# Reviewing a minibinder for a Bacteroidota AraC-family regulator

This site on an AraC-family transcriptional regulator from Bacteroidota poses a problem of polar chemistry. Basic side chains lie beside small nonpolar patches and exposed backbone groups, and a binder must replace the water around them with suitable partners. The structures here are computed, and every effect on binding comes from a prediction model's rating of the interface rather than from measurement.

Target sequence: MKPLLEKIDPVFGSSFAIREFTDLDPVHKPFWHFHPEYEIVYISKGKGKRHIGNHISYYEDGDLIFLGPNLPHLGFTEGHFKDQVEIVVQMKEDFLGKDFLKAPELREVHHLFERSRKGIIFHGQTREWAGAQLRAMAHMEPFDRLMELIKVLRVLGQTDEYRSLNADGFAFEVQAQHLERIQEVYEYVEANFQQEVTLDEVSRRVNMTVPAFCRYFKRLTGKTFTHFVNEVRVAQACQLLSDEHLSIAAVSYDSGFNNLSHFNKQFRLVVGTSPRAFRQNLRKIVE

Starting binder: SKETQRFDPEKAIELYRKYKAQGGDPAEDGLKDIDEDLKDLMEQLEEQGYTEEQKEEIKKTFEEEEAIYEKSLYALEENPEEAKEELKEMARQ

Modelled complex:
Amino acid sequence: MKPLLEKIDPVFGSSFAIREFTDLDPVHKPFWHFHPEYEIVYISKGKGKRHIGNHISYYEDGDLIFLGPNLPHLGFTEGHFKDQVEIVVQMKEDFLGKDFLKAPELREVHHLFERSRKGIIFHGQTREWAGAQLRAMAHMEPFDRLMELIKVLRVLGQTDEYRSLNADGFAFEVQAQHLERIQEVYEYVEANFQQEVTLDEVSRRVNMTVPAFCRYFKRLTGKTFTHFVNEVRVAQACQLLSDEHLSIAAVSYDSGFNNLSHFNKQFRLVVGTSPRAFRQNLRKIVE
Amino acid sequence: SKETQRFDPEKAIELYRKYKAQGGDPAEDGLKDIDEDLKDLMEQLEEQGYTEEQKEEIKKTFEEEEAIYEKSLYALEENPEEAKEELKEMARQ
Repeated sequence: MKPLLEKIDPVFGSSFAIREFTDLDPVHKPFWHFHPEYEIVYISKGKGKRHIGNHISYYEDGDLIFLGPNLPHLGFTEGHFKDQVEIVVQMKEDFLGKDFLKAPELREVHHLFERSRKGIIFHGQTREWAGAQLRAMAHMEPFDRLMELIKVLRVLGQTDEYRSLNADGFAFEVQAQHLERIQEVYEYVEANFQQEVTLDEVSRRVNMTVPAFCRYFKRLTGKTFTHFVNEVRVAQACQLLSDEHLSIAAVSYDSGFNNLSHFNKQFRLVVGTSPRAFRQNLRKIVE
Repeated sequence: SKETQRFDPEKAIELYRKYKAQGGDPAEDGLKDIDEDLKDLMEQLEEQGYTEEQKEEIKKTFEEEEAIYEKSLYALEENPEEAKEELKEMARQ
């Protein structure tokens, strides 16, 4: 099975992504994927399989995994263990600027990022301490969350309680040739989604015919280009809906949709409810 | 434009071998996906407001490219060495 490119967005107000999953969340089918972000996965308990690049192994009582960019992997949990928590942190190498890892105080973090390119796992007191911090981070406000991430990265960089998975095998090298093109597409969409983003223009930017681009994008990401653009626009719409002064029509337009009927359809497909119902649920939470 | 992507027979052979090595069936899987790929293409063109004339022109390009791809997959599956020479000749044109 070919790995699919996953699009990762930072959480609102943060320069990186953090997600928490519990045994109360729906079980998602694992999919074989990759992304340019570094990834930390903490699993508090239970057993499961690691499938990372060409590496296969198992964990018996929780796990702490660090993955470098573009390393194909499956989800690391299967089924539900009571009170199991999974924390996923994802960041680009330059999430705090192009040169932040060159600071002398961050030398060990830079070395950690280099080691993570082959996949690494942590054990012992390092796993226990970092796991506790990662769980706490999921509930911190954005500034404290960032400071805690940097502290966790420093500890992970200093510890000798780790093992390399050597997961950067032959399959990883073959995937690299596709990454420049898709990264250009993602950057273009992220910069321009509020305006017209045509198949002609994106295809031209990557030197492909429109049919070739559509096949390429679907096979690499598992979704059509227009569906991806609509997802990006709907994500922006969700943020704008928290502003009670914006009409639904204004939210639609400011998110890059050019008619309200299409916006309502796409919002329901992506979110599962109407924009109005979504806004009303936000009001209930604030009550 | 001078940067328009062209069919690359060496790349096609490489992708075929990679896909086959991963347990795929390039000929069968490629044919099975043609209708899905066309449907996805036409839906995206419609969503972006392309005219019927524009959609037909792009559909023609799709059909030309799929015919070449389909022929390449069958040839590589049935007679890999002969297919390599045929793909190289097509690239020269």

The 93-residue binder starts out docked mainly through its second and third helices. Its acidic residues face target R215, K218 and R219, while its L41, I58 and F62 gather around target P211. Each mutant is built on, and compared with, the best design so far, called the template.

## Y50N

Y50N leaves the score essentially unchanged. In a binder loop, Y50 lies against target D200 and hydrogen-bonds to it, backbone included. The shorter asparagine keeps no steady contact. Either the tyrosine contributes little, or new contacts compensate, such as binder Q5 with target R181. The template stays.

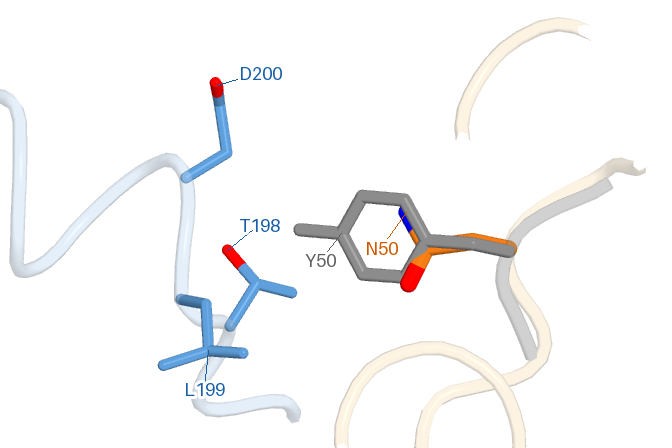
Y50N near target T198, L199 and D200, with the old side chain gray, the new one orange and target residues blue. Dashes in these pictures mark polar contacts in a single prediction; the text follows the consensus of the predictions, so the two can differ.

## T61V

T61V is far inferior by the score and is dropped. T61, on the binder's third helix, rests against target T209 and P211; with valine, the model cannot place the binder reliably. Swapping a hydroxyl for a methyl barely alters size, and the contacts do not explain so large an effect.

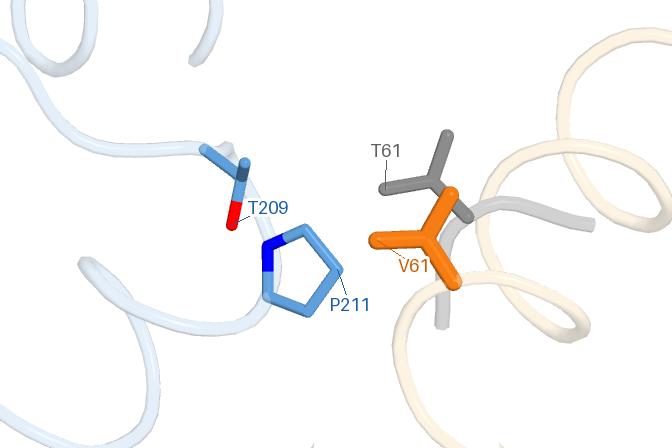
T61V beside target T209 and P211.

## Q44G

The calculation strongly disfavors Q44G, so the template stands. From the binder's second helix, Q44 lies against target T224 and T226 and hydrogen-bonds to the backbone of F225 and T226. The mutant has no dependable docking. Glycine removes the amide that satisfies that backbone and may also loosen the helix.

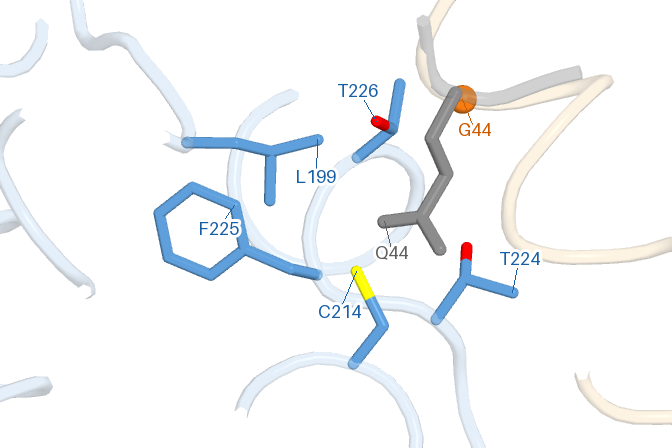
Q44G among target L199, C214, T224, F225 and T226.

## D33E+E63D

D33E+E63D is superior by the score and becomes the template. On the second helix, binder position 33 gives up its salt bridge to target R219, while position 63, on the third, has no steady contact before or after. The binder's N-terminal loop gains contacts: T4 with target M208 and T209, and Q5 with R181. The benefit may therefore be indirect, and neither change can be credited alone.

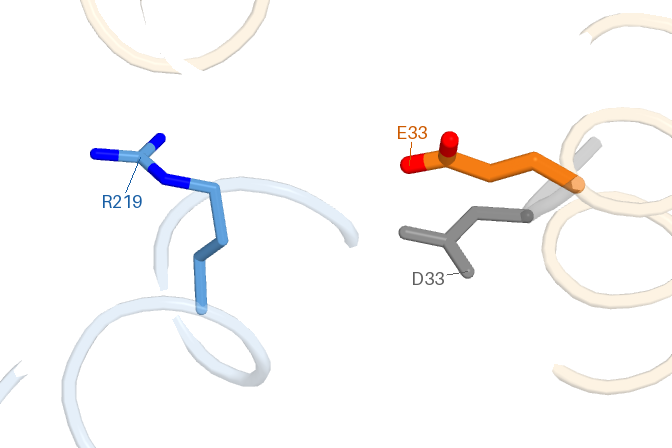
D33E near target R219.

## Q5N+E10Q

With Q5N+E10Q, the model finds binding about as likely as before, and the template is kept. Binder Q5 hydrogen-bonds to target R181, touches M208 and pairs backbone to backbone with N207 and T209. E10, on the first helix, bridges to target K2 and R219. Neither replacement holds a steady contact, but binder E33 and D37 take up R219, which suggests that these acids can substitute for one another.

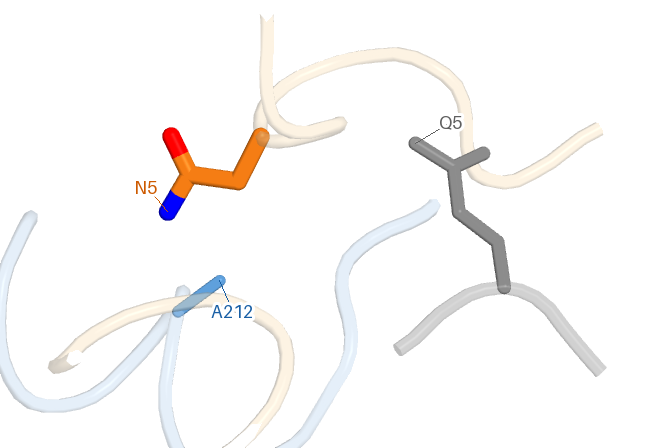
Q5N with target A212, the old binder laid onto the new pose.

## E10S+E66Q

The calculation is indifferent to E10S+E66Q, which is not adopted. Serine loses binder E10's salt bridges. On the third helix, glutamine turns E66's salt bridge with target R215 into a hydrogen bond, and binder E65 also loses its bridge to R215. Binder K11 no longer sits near that arginine, so reduced repulsion may offset the losses.

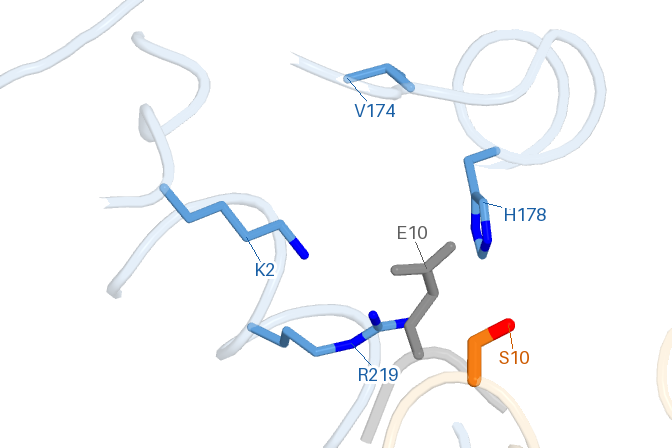
E10S with target K2, V174, H178 and R219.

## E14T+E65H

E14T+E65H is less likely to bind, by the model, and is set aside. On the first helix, binder E14 lies against target R219 and forms a salt bridge with it. On the third, E65 hydrogen-bonds to target T209 and bridges to R215. Both replacements disengage, and binder Q5 loses its backbone pairing. Removing two acids from a basic surface is a plausible cause, though their shares cannot be separated.

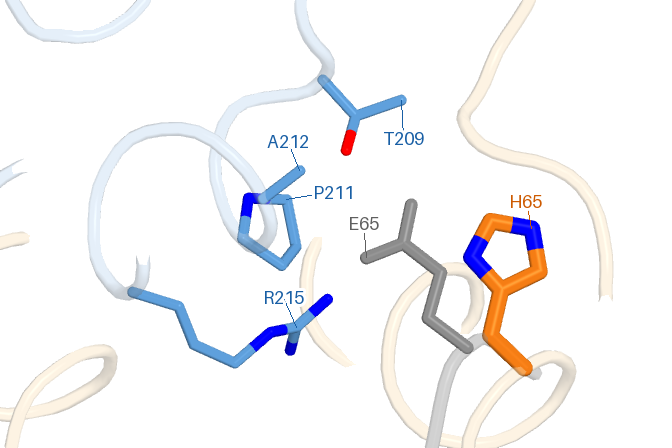
E65H near target T209, P211, A212 and R215.

## E10K+T61V

E10K+T61V is heavily disfavored by the calculation and goes no further. Binder E10's salt bridges and T61's contacts with target T209 and P211 give way to an uncertain pose. Lysine could be repelled by target K2 and R219, but T61V had a similar effect alone, so charge reversal need not be responsible.

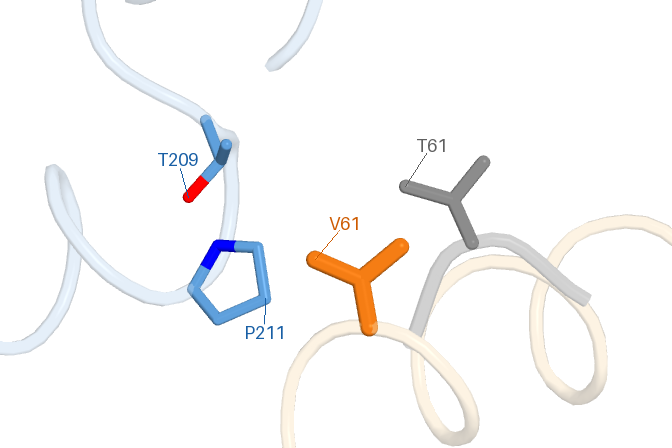
T61V with target T209 and P211.

## D40S+E65H

By the score, D40S+E65H is much inferior, leaving the template in place. Binder D40, on the second helix, bridges to target K218 and touches T224; the neutral serine only grazes them. H65 again makes no steady contact, and binder Q5 loses several. The setback exceeds that of E14T+E65H, which suggests that D40 matters, although it is not changed alone.

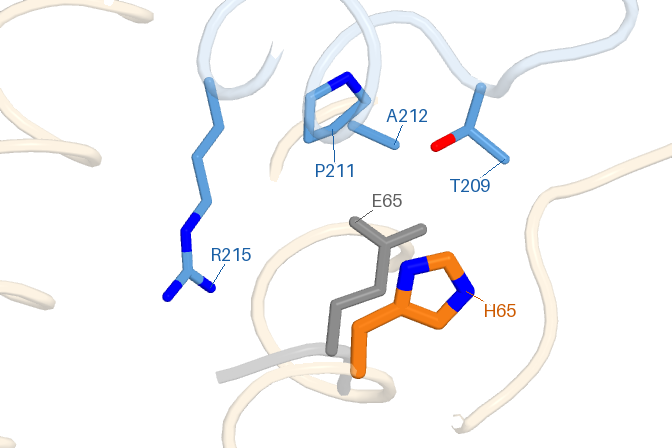
E65H beside target T209, P211, A212 and R215.

## Q5M+Q44K

The model rates Q5M+Q44K much less likely to bind, and it is discarded. No reliable arrangement replaces binder Q5's loop contacts and Q44's bonds to the target backbone. Lysine cannot accept hydrogen bonds as glutamine does, and it adds positive charge near a basic surface. Given Q44G, position 44 is the likelier cause, but methionine may contribute.

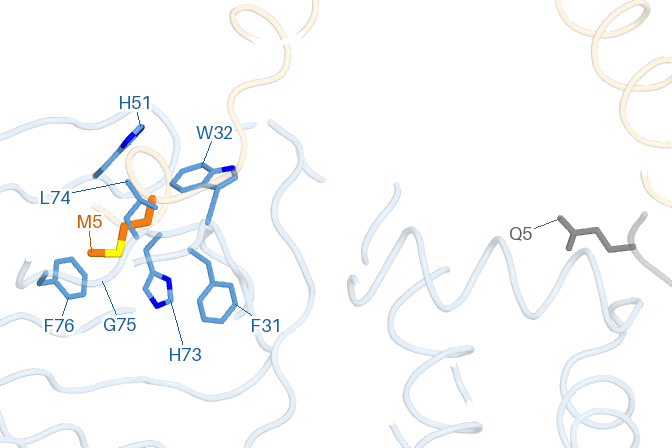
Q5M with target F31, W32, H51, H73, L74, G75 and F76, the mutant laid onto the earlier design's pose.

## E65K

E65K is disfavored by the calculation and is not kept. Lysine retains neither binder E65's hydrogen bond to target T209 nor its salt bridge to R215. The pose shifts, and binder T4 and Q5 lose contacts. Repulsion from R215 may play a part, but histidine also disengages here, pointing to the loss of a carboxylate that serves both partners.

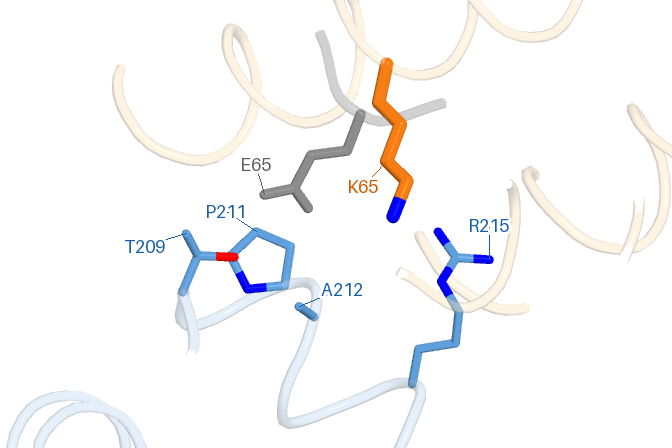
E65K near target T209, P211, A212 and R215.

## T61E+E66K

T61E+E66K is more likely to bind, by the model, and is carried forward as the template. Binder E61 keeps contact with target P211 but not T209, while K66 abandons the salt bridge to R215. Binder K11 is no longer close to R215, which may ease repulsion. The contacts do not otherwise explain the gain or assign it to either change.

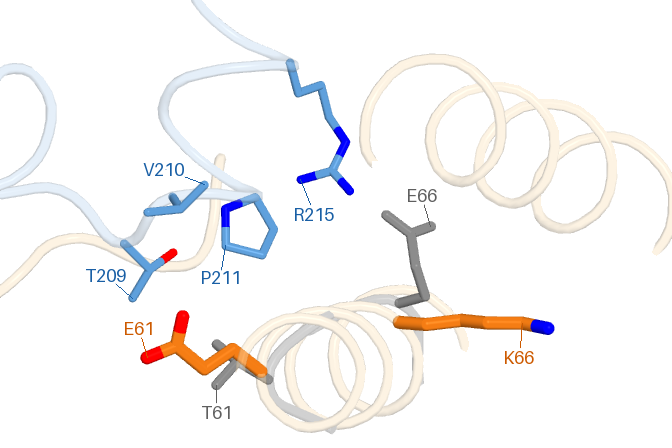
T61E+E66K with target T209, V210, P211 and R215.

## K11Y

The calculation favors K11Y, which joins the template. On the binder's first helix, K11 only brushes target R219, whereas tyrosine settles against both R215 and R219. This single change removes a positive charge and supplies an aromatic ring, which suits the flat guanidinium groups and aliphatic stems of arginines. Both effects may help.

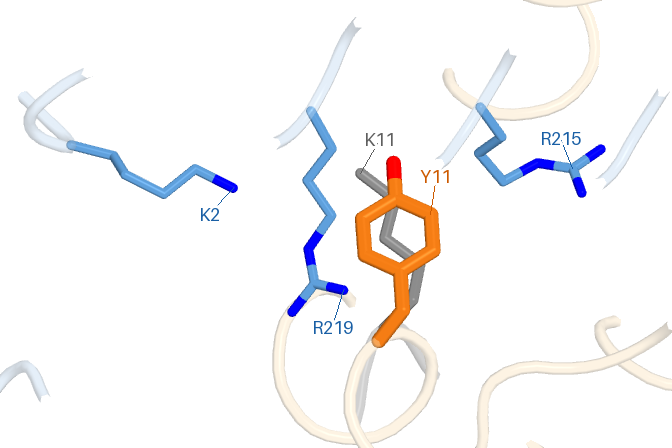
K11Y with target K2, R215 and R219.

## D25Q+E61V

D25Q+E61V is level with the template by the score and does not replace it. Binder loop position 25 has no steady contact either way. V61 touches target T209 as well as P211, while binder E65 and Y69 lose contacts with R215. Valine is tolerated here, so the earlier T61V results probably reflect the surrounding sequence or a fragile prediction, rather than a need for polarity.

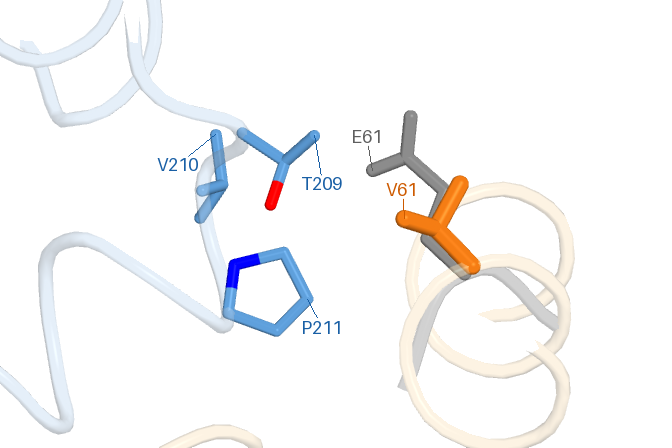
E61V beside target T209, V210 and P211.

## E47A+Y50F

E47A+Y50F proves inferior by the score and is left out. From the second helix, binder E47 hydrogen-bonds to target T226, N230 and H262, whereas alanine just reaches T226. F50 still rests on target D200 but lacks the hydroxyl for hydrogen bonding. Since Y50N was tolerated, E47A is the stronger suspect, though this pair does not isolate it.

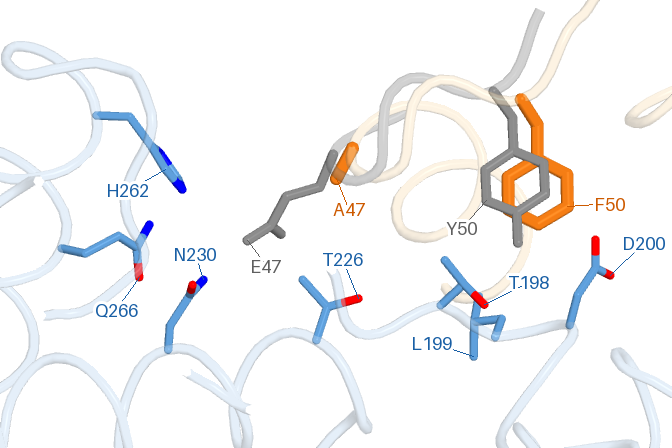
E47A+Y50F with target T198, L199, D200, T226, N230, H262 and Q266.

## The resulting design

The best design carries K11Y+D33E+T61E+E63D+E66K. It is far superior to the start by the score, and its interface is predicted with confidence.

Final binder: SKETQRFDPEYAIELYRKYKAQGGDPAEDGLKEIDEDLKDLMEQLEEQGYTEEQKEEIKKEFDEEKAIYEKSLYALEENPEEAKEELKEMARQ

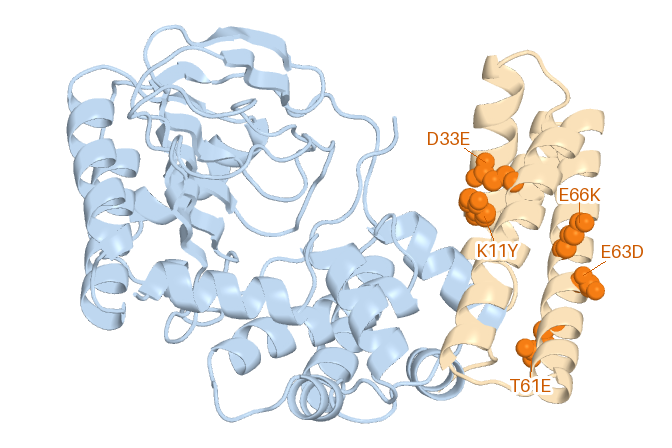
The final complex, with the target pale blue, the binder pale orange and side chains that differ from the start as orange spheres.

## What this target wants

The predictions favor glutamine at binder position 44 to satisfy the target backbone at F225 and T226, glutamate at 65 facing target T209 and R215, and tyrosine at 11 against target R215 and R219. Each is supported by a single change. Paired changes also suggest keeping binder D40 opposite target K218 and E47 beside target N230 and H262.

Binder L41, I58 and F62 provide nonpolar cover around target P211, and binder Q48 bonds to the backbone of target V197 and L199. These contacts persist in the final model but are untested.

The calculation argues against shortening binder position 44 to glycine or placing lysine at 11 or 65, near the target's arginines. It does not reward every salt bridge, since those from binder positions 10, 33 and 66 can be lost without a net penalty. Position 61 depends on context, so a substitution there needs checking in each new template.